The surface that this nanobody covers on its target, a MORN repeat-containing protein from a Gemmatimonadota bacterium, consists mostly of strands rich in aromatic side chains, with glutamates among them and loops and a helix alongside. All structures here are modelled, and every effect on binding is predicted from them rather than measured.

Target sequence: MLQELLAKWRSRNDGPYEDYHDNGELWMKGSYSDGKEDGPFESFFKNGQPEWVCSFAKGELNGPFESYHEDGQLESKGSYSHGKKCGEWTEGTETVRYPSCPPARD

Starting nanobody: QVQLQESGGGLVQAGGSLRLSCAASGSISRFYIVGWYRQAPGKQRELVAHSFMFGRTEYADSVKGRFTISRDNAKNTVYLQMNSLKPEDTAVYYCNAREGFNPSRGNQYWGQGTQVTVSS

Folding the sequences together gives this model.
């Protein structure tokens, strides 16, 4: 009963998500499934330039990540798995190595 | 359910420093926003600082240049370094963490608070 009602509530709120800066420009967009972040998410600086792009699976960071400075130059790039950085990352001018990414599973 | 527990408050003279810690019972890497709020007697709770998931920070004007928020995801801990403290910084300081970017789709958690008292 309660779990069934919660599932209906979460399903009602699923789908595309957008939010905006105080100046009205797009701040963030993505989507929700089962009440959790799912698929690509992107954010933007007030000037419209991309701030970061990432991917979620069932509410956890999972997949490619990139972030940028306000002038469009790459700030960091790498991958997440189960909410944690994995594999090789570019962080500024440095290469940083985290534990290997787990193999994808379908 | 994540629990947040603040520590590091206390009595300090004006001009002094304190470092507050907020230990989480679970991973904070999934929280898009963690932060510190404060409430002085008879006043509304006000934002002190936010730390966003990918490194951006925000501060109340009254604390800019004096306070620094940081997070250590490996230790599941959020910090507030408070320098150049003033009597008007006297308050109960609360740790806050929010799942997701839309509060209606995720949980928000609060600590019990830690008292900071700055004597003149």
């Amino acid at each position: 009963m309660l779990q069934e009602l919660l599932a209906k509530w979460r399903s009602r709120n699923d789908g595309p998500y957008e939010d905006y800066h105080d100046n009205g420009e797009l701040w963030m967009k993505g989507s929700y499934s089962d009440g959790k972040e799912d698929g690509p998410f992107e954010s933007f600086f007030k000037n419209g330039q991309p701030e970061w792009v990432c991917s979620f699976a069932k509410g956890e960071l999972n997949g490619p990540f990139e972030s940028y400075h306000e002038d469009g130059q790459l700030e960091s790039k790498g991958s997440y798995s189960h909410g944690k950085k994995c594999g090789e990352w570019t962080e500024g001018t440095e290469t940083v190595r985290y534990p290997s990414c787990p193999p994808a599973r379908d | 359910q994540v629990q947040l527990q603040e520590s590091g408050g206390g009595l300090v003279q004006a001009g002094g420093s304190l470092r507050l810690s907020c230990a989480a019972s679970g991973s904070i890497s999934r929280f898009y926003i963690v932060g510190w709020y404060r409430q002085a007697p008879g006043k509304q709770r006000e934002l002190v600082a936010h730390s966003f998931m990918f490194g951006r920070t925000e501060y109340a004007d009254s604390v800019k240049g004096r306070f620094t928020i940081s997070r250590d995801n490996a230790k599941n801990t959020v910090y507030l370094q408070m320098n150049s403290l003033k009597p008007e910084d006297t308050a109960v300081y609360y740790c806050n963490a929010r799942e997701g970017f839309n509060p209606s789709r995720g949980n928000q958690y609060w600590g019990q608070g830690t008292q900071v008292t700055v004597s003149s």

Numbering is sequential along each chain, not by an antibody scheme. At the start, the binder's Phe54 in CDR2 rests on target Trp52, Cys54, Leu61, Phe65 and Tyr80, while its Phe101 in CDR3 lies against target Tyr17, Met28, Phe41 and Trp52. Substitutions always refer to the binder.

## Step 1: Y32T/F54L

For the Y32T/F54L variant, binding to the target probably deteriorates. Binder Tyr32 in CDR1 originally leans on target Glu37 and Phe56. Replacing both it and binder Phe54 with smaller side chains plausibly leaves hydrophobic surface uncovered, although the variant cannot be placed reliably.

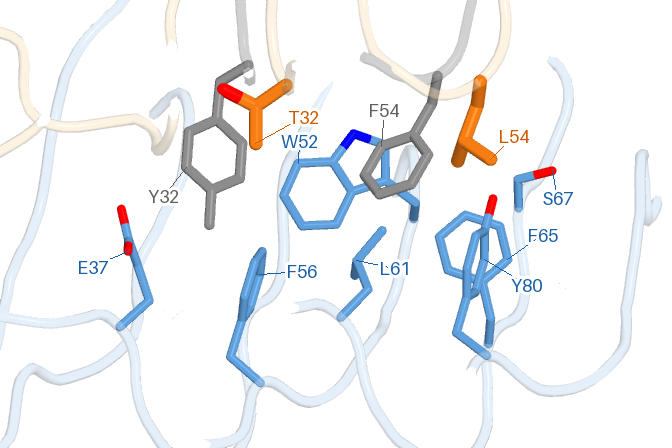
Y32T/F54L near target Glu37, Trp52 and Phe56, with old side chains gray, new ones orange and target residues blue. Throughout, dashed lines are the polar contacts of just the one model drawn; the text follows the consensus of the predictions, so the two can differ.

## Step 2: G100R/F101I

The G100R/F101I variant is assessed next, and its predicted binding is weaker than that of the starting design. No dependable model of the complex emerges. Arginine may crowd target Tyr32 and Glu37, which the glycine only grazes, or isoleucine may fill the site of binder Phe101 poorly.

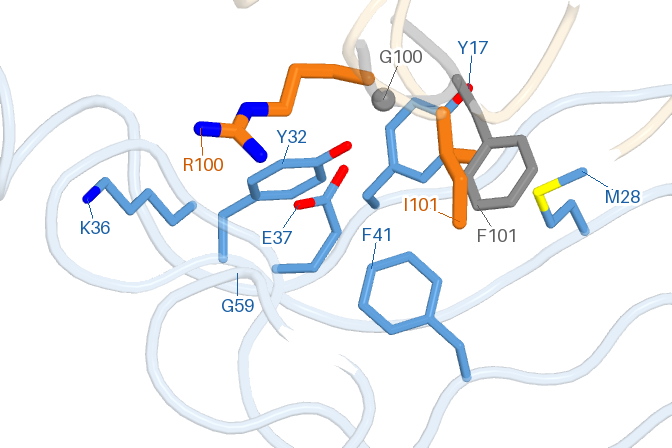
G100R/F101I with target Tyr17, Met28, Tyr32 and Phe41.

## Step 3: Y32F/N102S/R105D

The Y32F/N102S/R105D change is predicted to hurt binding. Beforehand, binder Asn102 touches target Tyr17, and binder Arg105 lies on target Tyr32 and hydrogen-bonds to the backbone of target Asn13. Shorter side chains may forfeit these contacts, but the new arrangement is uncertain, and the hydroxyl lost from CDR1 could also matter.

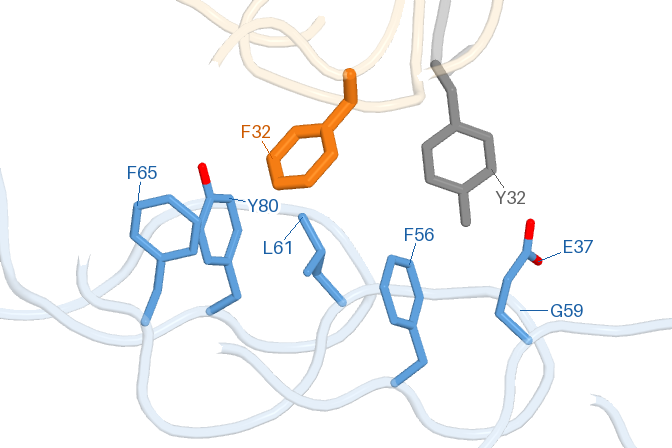
Y32F beside target Glu37, Phe56 and Gly59.

## Step 4: S29N/Y32I

If S29N/Y32I is introduced, binding is expected to be impaired. Binder Ser29 has no lasting contact, so loss of the tyrosine ring beside target Glu37 and Phe56 is one possible cause, and a change in CDR1 shape another. Without a reliable placement, the contacts cannot decide.

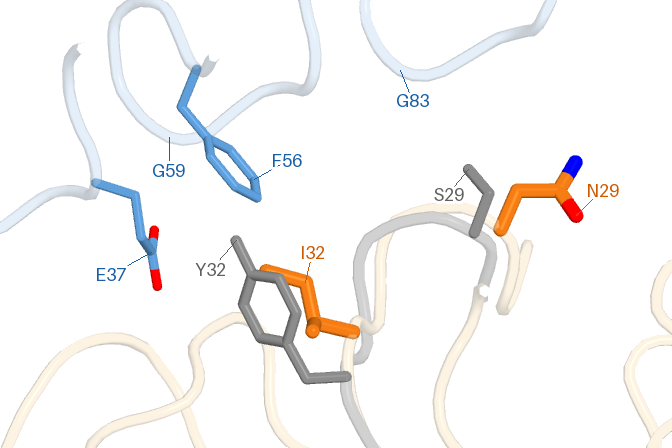
S29N/Y32I with target Glu37, Phe56 and Gly59.

## Step 5: S104I/R105S

For S104I/R105S, predicted binding declines, and the starting design remains the best so far. Binder Ser104 has no stable partner, which suggests that the cost lies in losing the arginine's reach to target Asn13 and Tyr32. The variant's own contacts are unresolved.

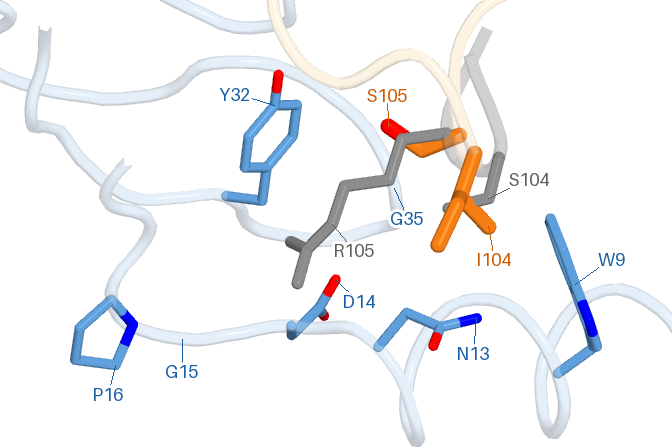
S104I/R105S overlaid on the earlier pose, near target Asn13 and Tyr32.

## Step 6: Y32I/R56Y

The Y32I/R56Y variant is assessed here, and its computed binding is stronger than that of the best design so far. Binder Arg56 gives up a salt bridge to target Glu51. The tyrosine hydrogen-bonds to that glutamate instead and lies against it and target Trp52, Ser67 and Glu75, suiting a patch that is both aromatic and polar. Binder Ile32 retains packing only with target Phe56.

The nanobody also shifts, bringing its His50 and Glu58 to target Trp27 and its Phe52 to target Trp52. Since Y32I also appears in the weaker variant of step 4, R56Y is the likelier contributor, though it is not isolated. Both substitutions are carried forward.

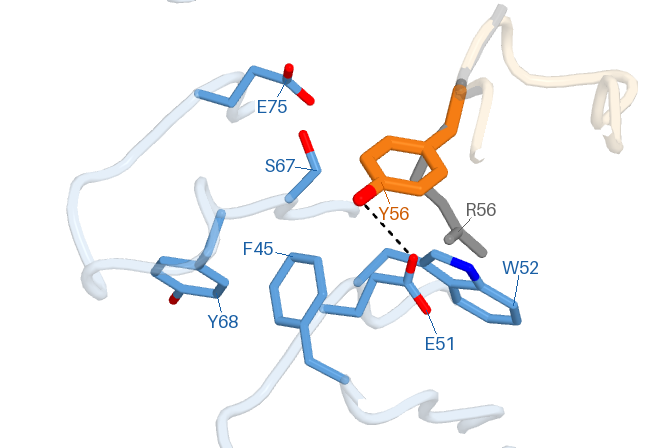
R56Y among target Glu51, Trp52, Ser67 and Glu75, with the old binder overlaid on the new pose.

## Step 7: F52D/R105L

The F52D/R105L change helps predicted binding, and both substitutions are kept. Binder Asp52 trades ring packing for a hydrogen bond to target Trp52, despite the like charge of target Glu51 nearby. Binder Leu105 keeps the arginine's contacts with target Asn13 and Tyr32 and adds Arg10 and Gly35, suggesting that this site needs nonpolar bulk more than positive charge.

Elsewhere, binder Ile33 gains contact with target Trp27 as binder Glu58 loses it. Binder Phe54 regains target Cys54, and binder Ile32 leaves target Phe56.

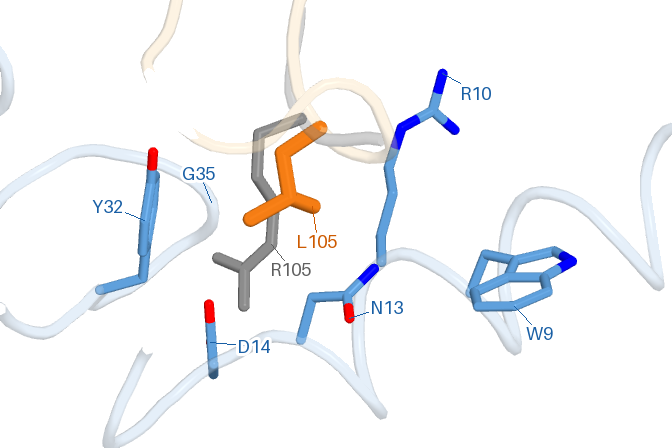
R105L with target Arg10, Asn13, Tyr32 and Gly35.

## Step 8: T57A/E58D

If T57A/E58D is introduced, essentially no change in binding is predicted, and the pair is not retained. Binder Thr57 only brushes target Glu51, so alanine has little to lose. Binder Asp58 preserves the glutamate's hydrogen bond to target His21. It loses packing against target His21 and Lys46, perhaps offset by withdrawing its charge from target Asp22.

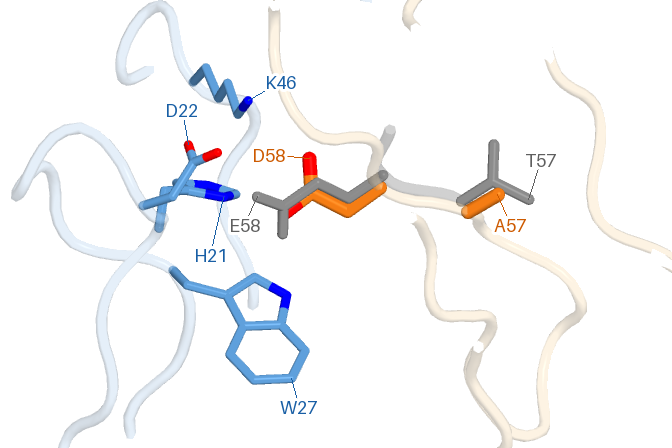
T57A/E58D near target His21, Asp22 and Lys46.

## Step 9: F54L/Y56F/R98A

For F54L/Y56F/R98A, predicted binding deteriorates sharply, and the complex is poorly defined. Phenylalanine cannot make the hydrogen bonds that binder Tyr56 now forms with target Ser67 and Glu75, and leucine removes the ring from the hydrophobic patch around target Phe65. Binder Arg98 only skims target Asp19 and Trp27, though it might support CDR3.

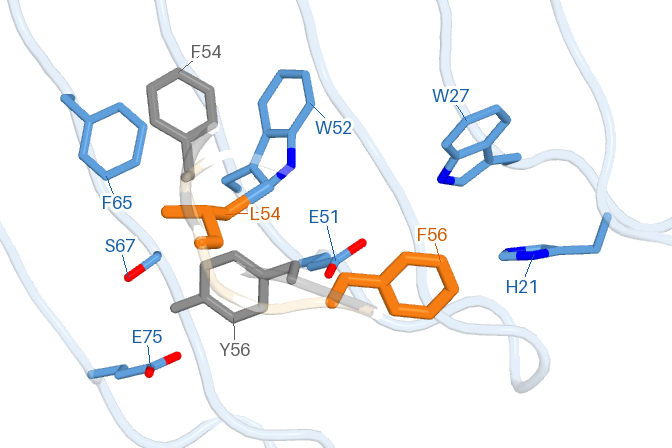
F54L/Y56F with target Trp52, Phe65, Ser67 and Glu75.

## Step 10: F101K/L105M

Next comes F101K/L105M, whose modelled binding is far weaker than that of the best design so far. Binder Phe101 by now contacts target Glu37 and Phe56 as well as its original partners. Burying a charged lysine in this largely aromatic site is probably costly, but no trustworthy structure is available, and the methionine may contribute.

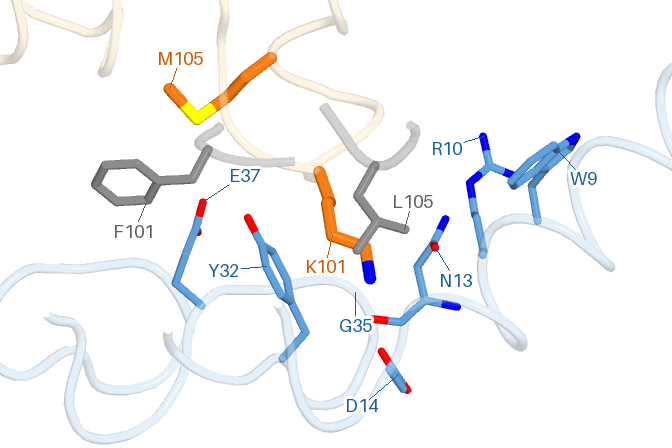
F101K/L105M superposed on the earlier pose, near target Asn13, Tyr32 and Glu37.

## Step 11: F54G/L105F

The F54G/L105F change is expected to hurt binding severely. Glycine removes the whole side chain that covers target Trp52, Leu61, Phe65 and Tyr80, and may loosen CDR2. Although the variant's placement is unclear, that seems more disruptive than enlarging the nonpolar side chain at binder position 105.

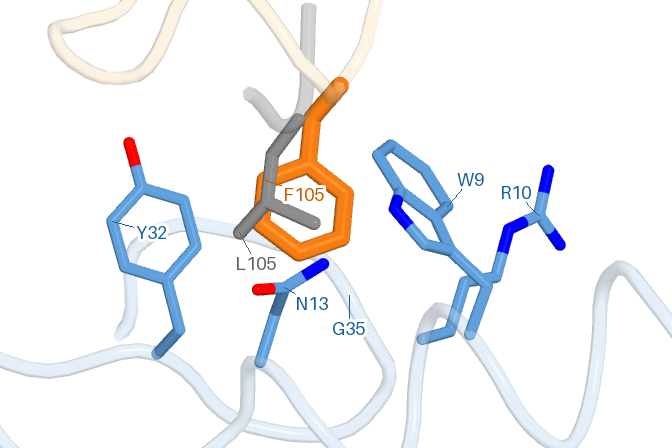
L105F beside target Arg10, Asn13 and Tyr32.

## Step 12: M53R/E58D/L105D

With M53R/E58D/L105D introduced, the prediction is a large impairment, with no settled binding geometry. E58D is tolerated in step 8, so suspicion falls on the new charges. Arginine replaces a methionine resting on target Leu61, and aspartate replaces a leucine resting on target Tyr32.

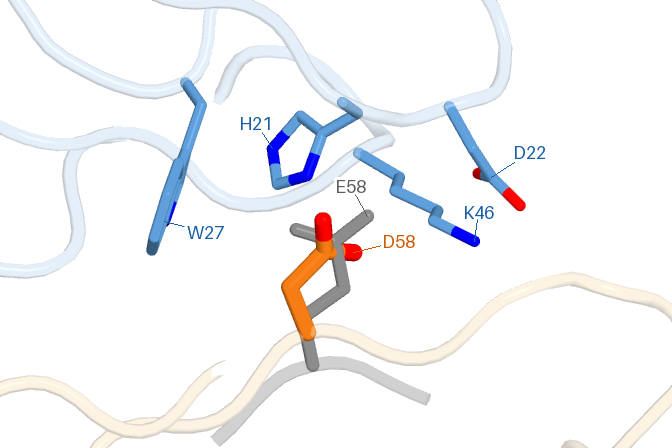
E58D with target His21, Asp22, Trp27 and Lys46.

## Step 13: F54I/L105V

For F54I/L105V, computed binding falls steeply. Both replacements remain hydrophobic but are smaller and branch close to the backbone. They may fail to reach across the patches around target Phe65 and Tyr32, respectively, though their contacts cannot be established.

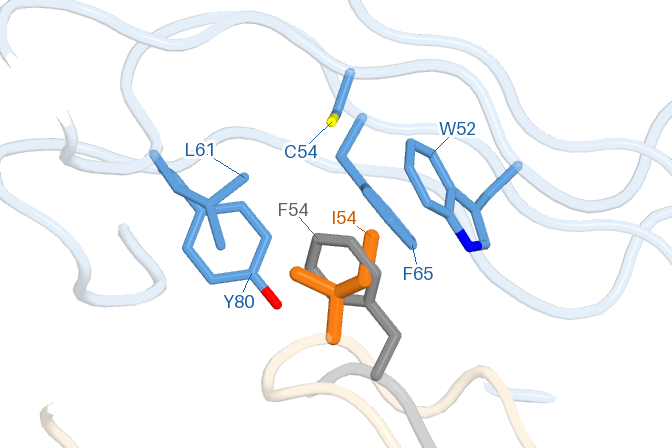
F54I with target Trp52, Cys54, Leu61, Phe65 and Tyr80.

## Step 14: F54Y/F101L/L105S

Here the variant is F54Y/F101L/L105S, and its predicted binding is much weaker than that of the best design so far. Binder position 54 gains a hydroxyl in nonpolar surroundings, position 101 loses its ring and position 105 loses most of its bulk. Any of these could disrupt packing, and the uncertain model does not separate them.

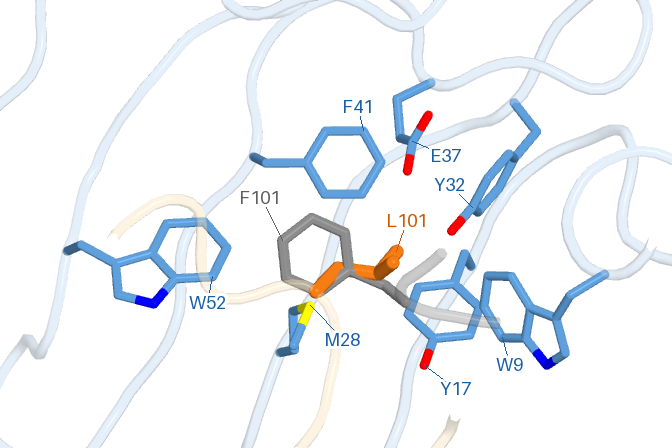
F101L among target Tyr17, Met28, Phe41 and Trp52.

## Step 15: I32T/F54Y

The I32T/F54Y change greatly harms predicted binding and leaves the nanobody's position in doubt. Binder Ile32 has only a glancing contact with target Glu37, so the tyrosine is the more plausible cause. Its hydroxyl may lack room or a hydrogen-bonding partner near target Leu61 and Phe65.

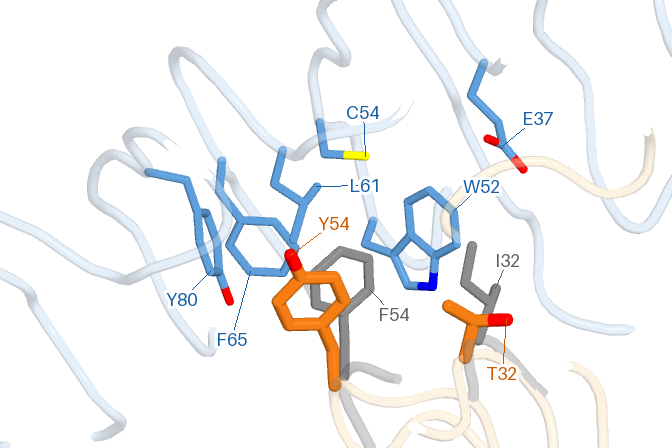
I32T/F54Y overlaid on the earlier pose, near target Glu37, Leu61 and Phe65.

## Step 16: I32R/S104Q/L105F

If I32R/S104Q/L105F is introduced, binding is predicted to improve, and all three substitutions are carried forward. Where isoleucine hardly reaches the target, binder Arg32 forms a salt bridge with target Glu37, lies along Phe56 and hydrogen-bonds to the backbone of Gly59. Its long stem and charged tip appear well matched to this site, although its effect is not isolated.

Binder Gln104, like the serine, merely grazes target Asn13. Binder Phe105 keeps the leucine's contacts except that with target Arg10. Meanwhile, binder Tyr56 gains target Phe45, and binder Phe101 stops packing against target Tyr17.

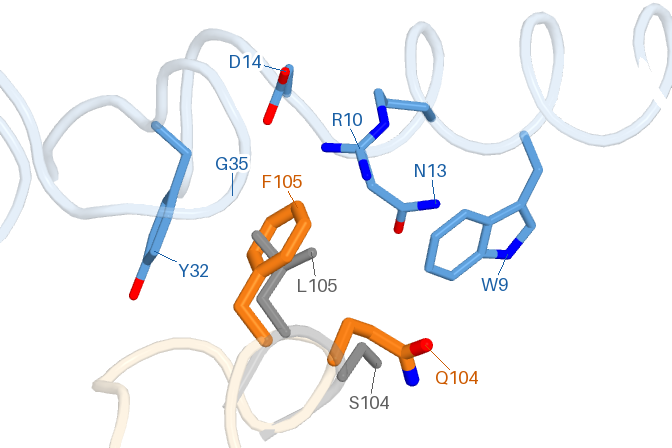
S104Q/L105F with target Asn13, Tyr32 and Gly35.

## Step 17: G100S/F105L

For G100S/F105L, predicted binding persists about unchanged, and the pair is not adopted. Binder Ser100 hydrogen-bonds to target Tyr32 and Glu37, which glycine scarcely touches, and binder Leu105 adds target Trp9 to the phenylalanine's partners. The contacts do not explain why these additions bring no gain.

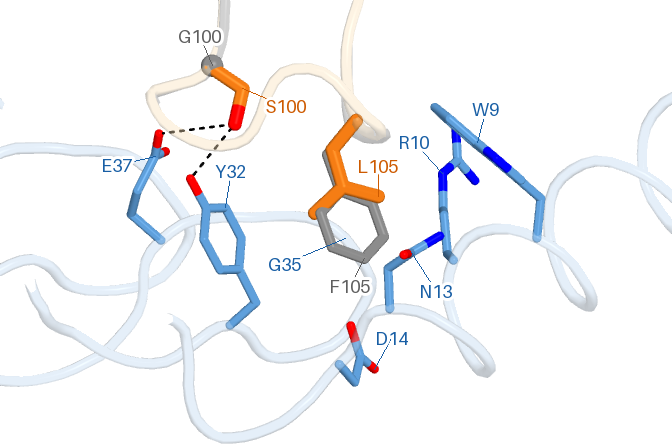
G100S/F105L with target Trp9, Tyr32 and Glu37.

## The design and its interface

The best design overall comes from step 16. It carries Y32R/F52D/R56Y/S104Q/R105F relative to the start and is predicted to bind far better, with a confidently modelled interface.

Final nanobody: QVQLQESGGGLVQAGGSLRLSCAASGSISRFRIVGWYRQAPGKQRELVAHSDMFGYTEYADSVKGRFTISRDNAKNTVYLQMNSLKPEDTAVYYCNAREGFNPQFGNQYWGQGTQVTVSS

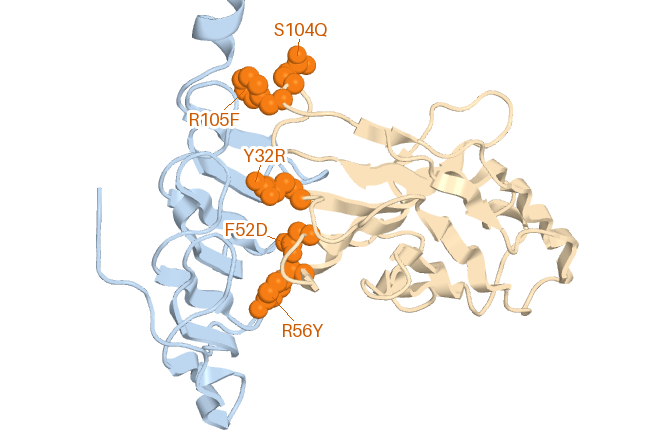
The whole final complex, with the target pale blue, the binder pale orange and side chains that differ from the start as orange spheres.

Because substitutions always come in groups, preferences at single positions are inferences. The predictions favor phenylalanine at binder positions 54 and 101, covering the hydrophobic patches that meet at target Trp52. Every variant that alters either fares worse. Around this core they favor tyrosine at binder position 56, hydrogen-bonding to target Ser67 and Glu75, arginine at 32, pairing with target Glu37, and leucine or phenylalanine at 105, against target Asn13 and Tyr32.

In support, binder Asp52 hydrogen-bonds to target Trp52, binder Met53 covers target Leu61, binder Ile33 and His50 meet target Trp27, and binder Glu58 and Asp61 pair with target Lys46. The predictions argue against shrinking either core ring or making it polar, even by one hydroxyl, and against small or acidic side chains at binder position 105.